Interviewer: How does a binder cover a greasy patch on a helix while satisfying the charged side chains around it? That is the problem at this site on the response regulator protein TodT from Endozoicomonas arenosclerae.

The target sequence is: MNHTYDTAVYLFEQDSGISGTIAQLCEEKSIGLHRYHSEEELVLAIQEQKPFCIILASDVPKTNTLMLLEKLKKIPVIILGKHSDVSSAVATIKAGAIDYIEKPVVYGRLAEHFNQLLKQLAPA

The starting minibinder, of 66 residues, is: SLNGGIRVGRARLPDEDYEYHLVYDEREREYYVLRKNRKTGSLSLLPFDPDEEPDPDLRRLWRRIQ

Structure prediction before any mutation:
């Protein structure tokens, strides 16, 4: 049995400002970051190597976020979504996301999640 | 916006600390309240039974959106 997962975040987000903020957070915590720009790229990457966390924007065109969440059950997934989009927040949480974070208030809650997930890796 | 069978009421309660949104899951045929802490942005998805809800503010919200 091997557990050769990298401490890496996979990011699916089109906005360069948000992606840059997340990249800064990952750098500050010494977490690898891999960005994907299509659902197909993301799914193939997960099949090759599972990340410690996925950050998934719910407002990317031509993406079925709920179906994608269903495929990601063993990996912590954080949804980034529009402010006051209540139906998306409820639907994604019920589908298994560990949190739904409203744009643009992304940094603080993400940092808290990263700290919690990193603690779960410590028993190595 | 994602649907997933979720219908959202439009009523909001006057509350300094929380935003409340009544939601209905069409697939489960169940009601929920999404509660957002205004200071932290924390979200809580709380079960809601219109017949048994003890919170009078939520009961008023339910009656307003019928």
């Amino acid at each position: 049995m091997n557990h050769t997962y990298d401490t890496a975040v996979y990011l699916f987000e089109q906005d360069s400002g948000i992606s840059g903020t997340i990249a800064q957070l990952c750098e500050e915590k010494s977490i690898g970051l891999h960005r994907y720009h299509s659902e197909e790229e993301l799914v193939l990457a997960i099949q090759e190597q599972k990340p410690f966390c996925i950050i998934l924007a719910s407002d990317v065109p031509k993406t079925n976020t709920l179906m994608l969440l269903e495929k990601l059950k063993k990996i912590p997934v954080i949804i980034l979504g529009k402010h006051s989009d209540v139906s998306s927040a409820v639907a994604t949480i019920k589908a298994g996301a560990i949190d739904y974070i409203e744009k643009p208030v992304v940094y603080g809650r993400l940092a808290e999640h990263f700290n919690q997930l990193l603690k779960q890796l410590a028993p190595a | 916006s994602l649907n997933g069978g979720i219908r959202v009421g439009r009523a909001r309660l006057p509350d300094e600390d929380y935003e409340y949104h009544l939601v209905y899951d069409e697939r489960e045929r169940e009601y929920y309240v999404l509660r957002k802490n205004r200071k932290t942005g924390s979200l809580s998805l709380l079960p809601f039974d219109p017949d048994e809800e003890p919170d009078p503010d939520l009961r008023r919200l339910w009656r307003r959106i019928q």

Designer: All structures and binding effects here are inferred by computation, not observed. The binder lays a four-stranded sheet across the target's helical V86, V90 and I93, with charged groups meeting target K94 and E102. Each variant is made from, and compared with, the best design so far, the baseline.

Interviewer: Is the Y32F variant predicted to improve on the starting baseline?

Designer: No, it is a step backward. Binder Y32, on strand 3, lies against target K94 and hydrogen-bonds to it. Phenylalanine keeps the packing but lacks the hydroxyl, and binder E28 also loses its salt bridge to K94. The lysine seems to prefer polar partners.

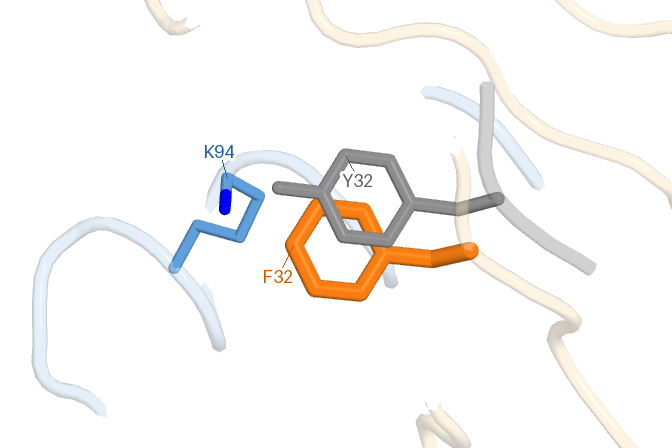
Y32F beside target K94, with the old side chain gray, the new one orange and the target blue. Throughout, dashed lines are the polar contacts of just the one model drawn; the description keeps to bonds found in a majority of the models.

Interviewer: Characterise the effect of Y32R, L34V and K36S together.

Designer: Strongly unfavourable: predicted binding suffers badly. These strand 3 positions originally meet target K94, the V86/V90 patch and E102, respectively. The variant has no reliable placement. Arginine may repel K94 and serine cannot form a salt bridge, but their effects are not separated.

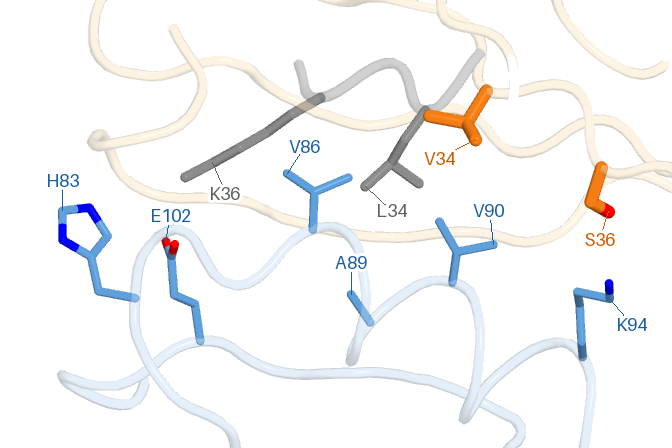
L34V and K36S, with target V86, V90, K94 and E102.

Interviewer: Is L2F with L34R an improvement?

Designer: No, it is predicted to be far worse. Binder L2, in the N-terminal loop, nestles against target T65, L66 and S88, while binder L34 covers target valines. The new contacts are uncertain. Burying a charge is plausibly costly, though the larger ring could also contribute.

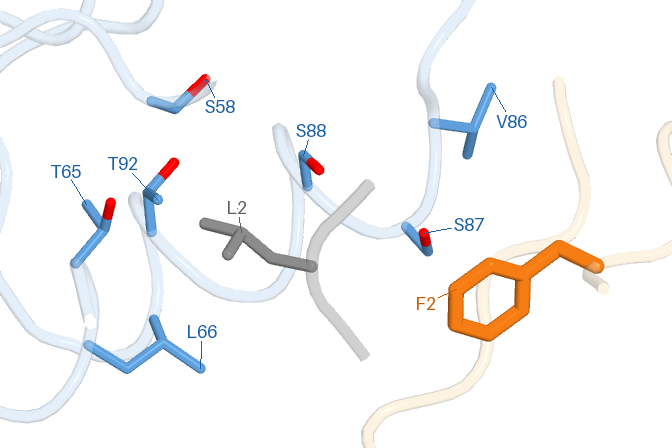
L2F, overlaid on the earlier design's pose, with target T65, L66 and S88.

Interviewer: Do the predictions put E28L with L43I ahead of the baseline?

Designer: No, behind it. Binder E28 reaches from a loop to target K94, and binder L43, on strand 4, rests on target I93 and Y100. No dependable arrangement emerges for the variant, but removing an acid near K94 is a possible cause.

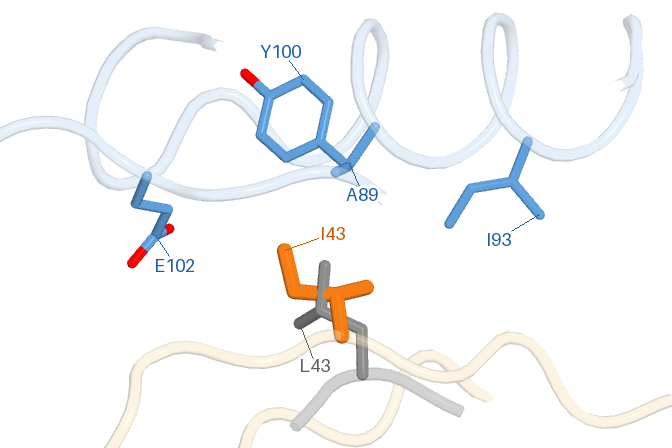
L43I, with target I93, Y100 and E102.

Interviewer: How do K36Y and L43V affect binding?

Designer: Very unfavourably, in the prediction. Tyrosine removes the charge that pairs with target E102, and valine shortens the side chain reaching target I93 and Y100. Either could matter, and the variant's position is too uncertain to say more.

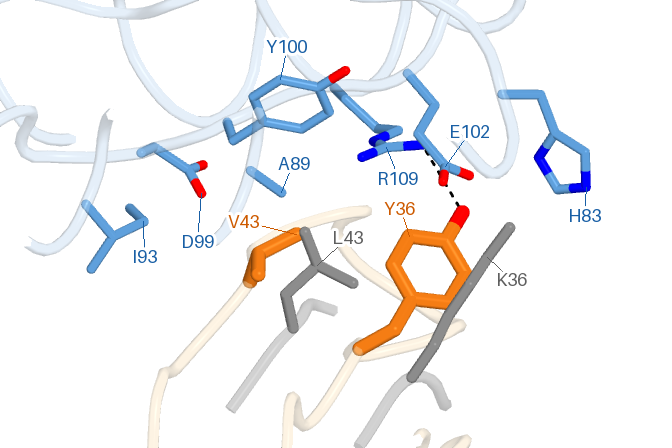
L43V and K36Y, with target H83, I93, Y100 and E102.

Interviewer: Is L34A alone an improvement?

Designer: No, predicted binding is on par, so leucine stays. Alanine only grazes target V86 and V90, and binder L43 leaves target Y100. Meanwhile, binder I6 gains packing against target K94, and the backbone of binder T40 hydrogen-bonds to target R109, which may compensate.

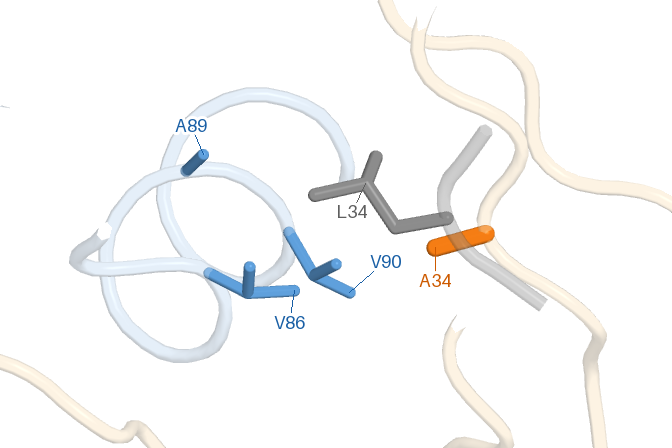
L34A, with target V86, A89 and V90.

Interviewer: Is Y32F with L45F expected to beat the baseline?

Designer: No, it is a step backward. On strand 4, binder L45 contacts target V90 and K94, whereas phenylalanine contacts V90 and I93. Binder F32 adds packing on target V90, and binder T40 a backbone hydrogen bond to target R109. However, binder L43 leaves target Y100, and K94 loses its polar bonds to binder positions 32 and 28. Y32F alone also falls behind, so L45F need not be responsible.

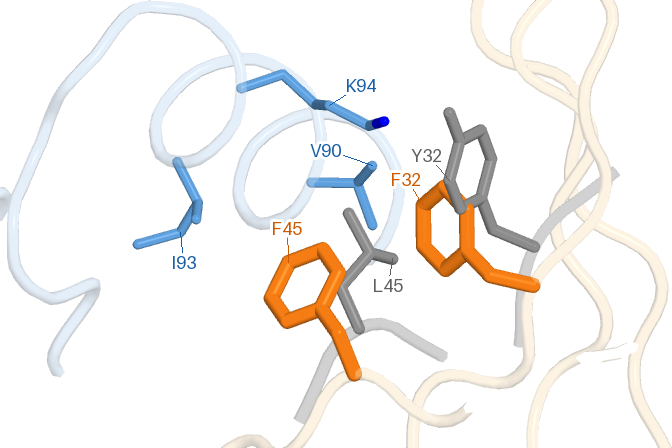
L45F and Y32F, with target V90, I93 and K94.

Interviewer: Characterise the effect of E28R.

Designer: Unfavourable: modelled binding suffers. The substitution turns a salt-bridge partner of target K94 into a like charge. Repulsion is a reasonable inference, although the variant cannot be placed with confidence.

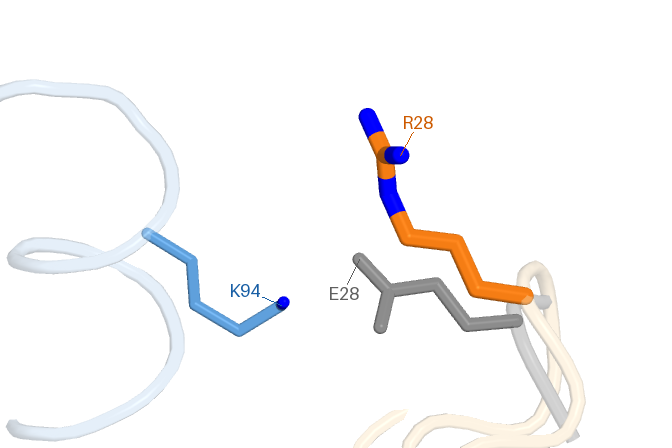
E28R, with target K94.

Interviewer: Is the combination of V8S, D25A and K36Y an improvement?

Designer: No, it is a large predicted setback. Binder V8, on strand 1, covers target V86 and S87. Binder D25, on strand 2, pairs with target K94, and binder K36 with target E102. The new geometry is unresolved, but giving up a hydrophobic group and both charges may be too much at once.

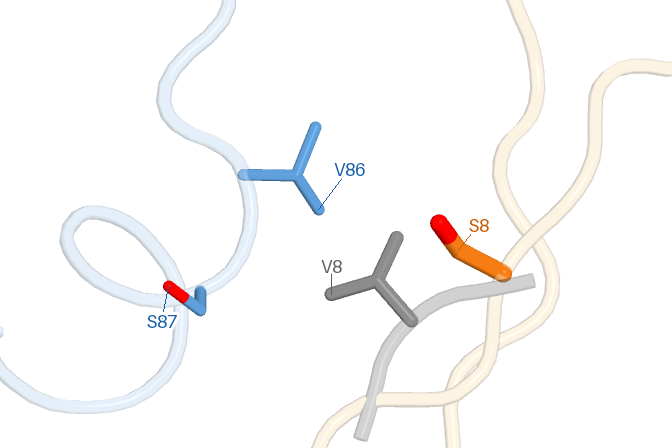
V8S, overlaid on the earlier design's pose, with target V86 and S87.

Interviewer: Is L2I predicted to improve on the baseline?

Designer: Yes, and it becomes the new baseline. Isoleucine retains the packing against target T65, L66 and S88 and the backbone hydrogen bonds to S87 and S88. It adds a bond between its own backbone and that of S88. Branching nearer the main chain may settle the loop into a suitable shape.

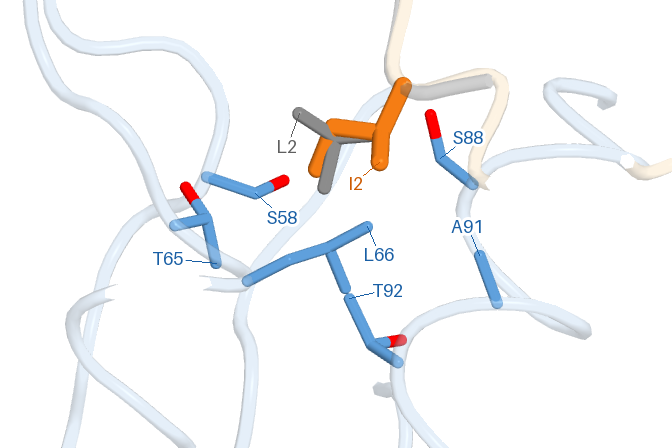
L2I, with target T65, L66 and S88.

Interviewer: What is the effect of D15T with Y32D?

Designer: Favourable: predicted binding improves, and both substitutions carry forward. Aspartate replaces tyrosine's packing and hydrogen bond with a salt bridge to target K94, while binder E30 takes over from binder E28 in pairing with that lysine. Binder position 15, in a loop, has no lasting target contact before or after. Better charge matching is the likely explanation, though Y32D is not isolated.

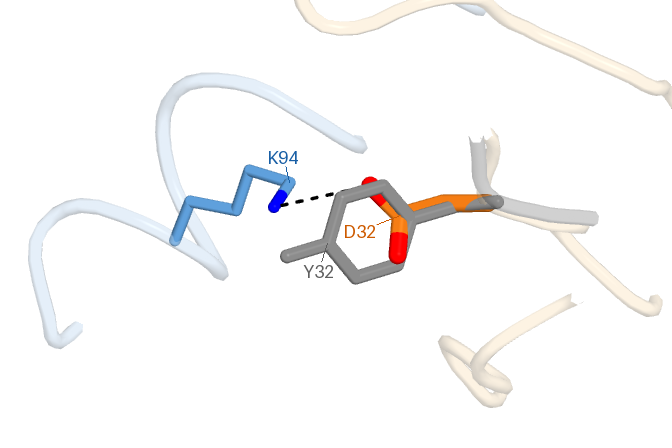
Y32D, with target K94.

Interviewer: Is S42A an improvement over this baseline?

Designer: No, it is predicted to be on par, and serine stays. Either side chain at this strand 4 position merely brushes target R109, so the hydroxyl appears to contribute little.

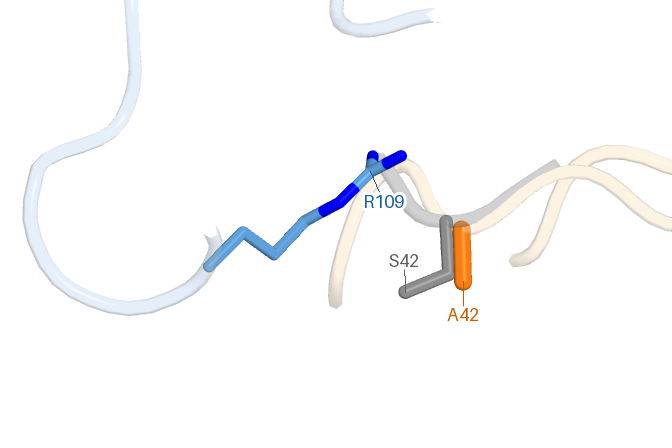
S42A, with target R109.

Interviewer: Do the predictions favour V23Y with S42E?

Designer: No, it is a long step backward. Binder V23, on strand 2, sits against target V90, while binder S42 skims target R109. The variant has no trustworthy placement. Tyrosine may be too bulky against the helix, but the glutamate's part is unknown.

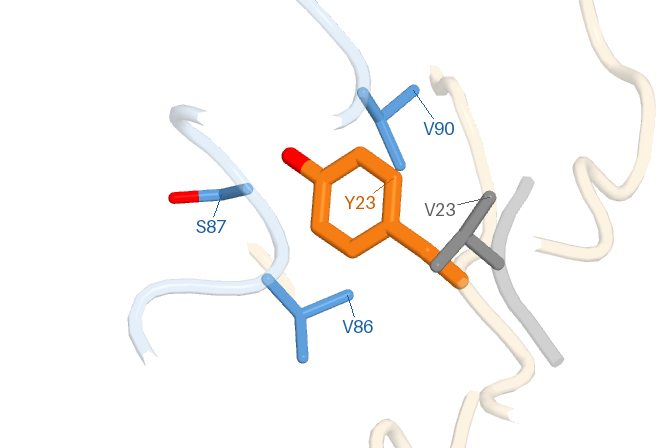
V23Y, with target V86, S87 and V90.

Interviewer: Characterise the effect of S1H with K36D.

Designer: Strongly unfavourable for computed binding. In this baseline binder S1 touches the target only lightly, as does histidine. Binder K36 hydrogen-bonds to target H83 and pairs with target E102, whereas aspartate puts a negative charge beside that glutamate. Binder G41 also loses its backbone hydrogen bond to target R109. Repulsion is the likeliest cause, consistent with the decline in every variant that replaces K36, though none changes it alone.

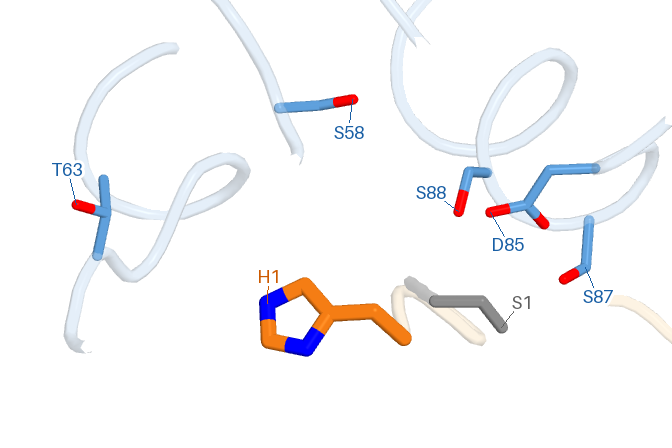
S1H, with target D85, S87 and S88.

Interviewer: Is G41Y with L43I an improvement?

Designer: No, predicted binding is about level, and neither is kept. On strand 4, binder position 41 trades its backbone bond to target R109 for a glancing contact with target V106. Binder position 43 shifts from target Y100 to E102. Binder L34 gains target A89, while binder I6 loses target S87. These exchanges may roughly cancel.

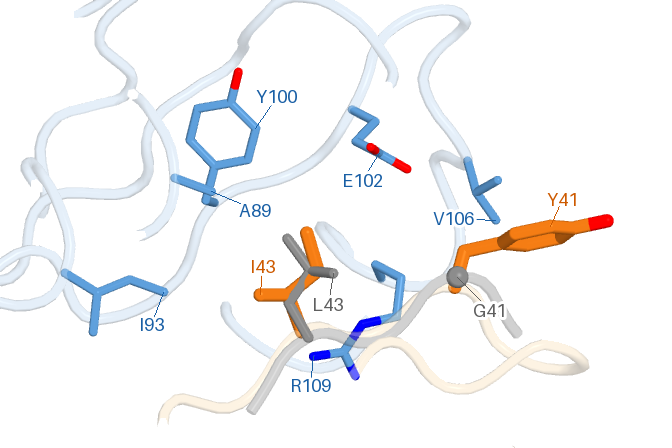
L43I and G41Y, with target Y100, E102, V106 and R109.

Interviewer: Is L34F expected to improve on the baseline?

Designer: No, it is a large step backward. Phenylalanine keeps leucine's contacts with target V86 and V90 and adds A89, so the contacts do not explain the loss. Since alanine is tolerated in the starting design, the ring may crowd the space between sheet and helix.

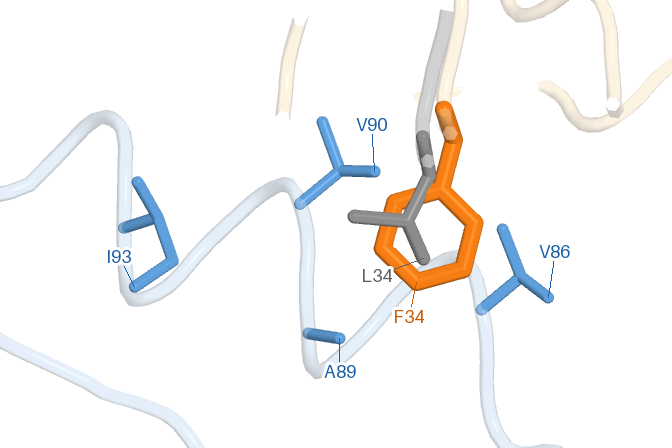
L34F, with target V86, A89, V90 and I93.

Interviewer: How do P14I, S42A and D51E together affect binding?

Designer: Favourably: predicted binding improves, and all three enter the baseline. Binder loop positions 14 and 51 make no persistent target contact in either form, and position 42 still only skims target R109. The contacts offer no explanation. S42A alone is neutral, which hints at an indirect effect of the loops or of the combination.

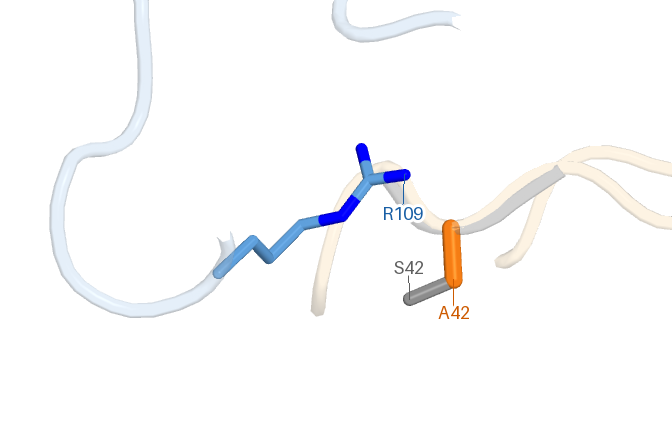
S42A, with target R109.

Interviewer: Is the variant with I2L, I6F and A42S an improvement?

Designer: No, it is predicted to be much worse. Leucine gives up the backbone-to-backbone bond with target S88. On strand 1, phenylalanine keeps target V90, A91 and K94 but loses S87, while position 42 stays marginal. Binder S1 also loses its hydrogen bond to target S87, and target K94 loses packing from binder D25 and the salt bridge from binder E30. Undoing L2I probably costs something, and the ring may disturb the fit further.

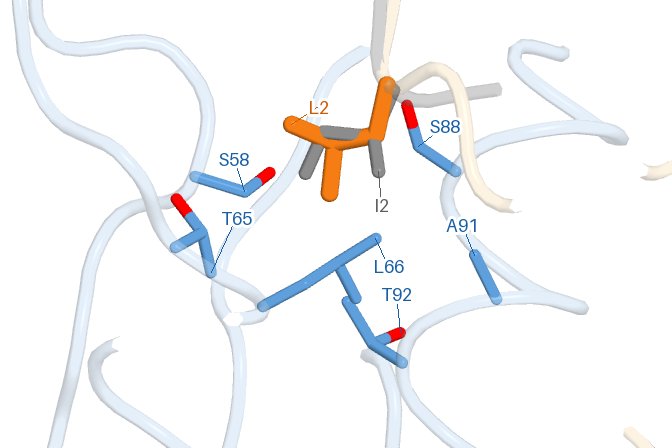
I2L, with target T65, L66 and S88.

Interviewer: Which design comes out best overall?

Designer: The one carrying L2I, P14I, D15T, Y32D, S42A and D51E. It is predicted to bind far better than the start, and its interface is modelled with confidence.

Its sequence is: SINGGIRVGRARLITEDYEYHLVYDEREREYDVLRKNRKTGALSLLPFDPEEEPDPDLRRLWRRIQ

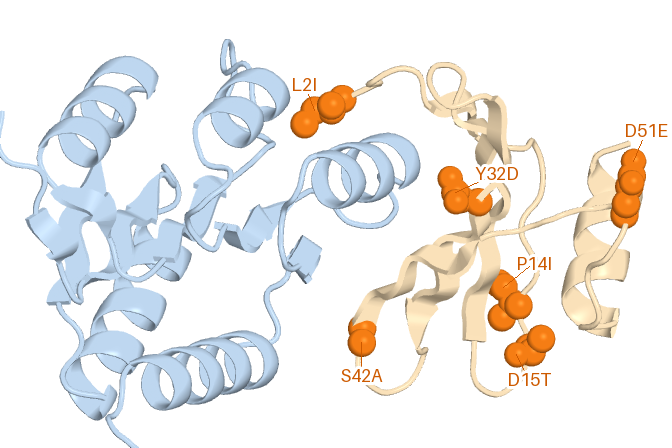
The whole final complex, with the target pale blue, the binder pale orange and the side chains that differ from the start as orange spheres.

Interviewer: What does this target want from a binder?

Designer: The predictions favour an aliphatic centre with matched charges around it. Binder I6, V8, V23, L34 and L45 cover the target helix from V86 to K94, helped by binder H21 against target V86 and binder L43 against target Y100. At the binder's N-terminus, isoleucine is preferred to leucine at position 2, where it packs against target T65 and L66 and bonds to the backbone of S88.

Target K94 is best served by acids, here binder D25, E30 and D32, and target E102 by a positive partner, binder K36. The predictions argue against placing like charges beside either, or leaving position 32 without a polar group. They also disfavour a bulky ring at binder position 34, and possibly at 6 and 23, where the evidence comes only from combined substitutions.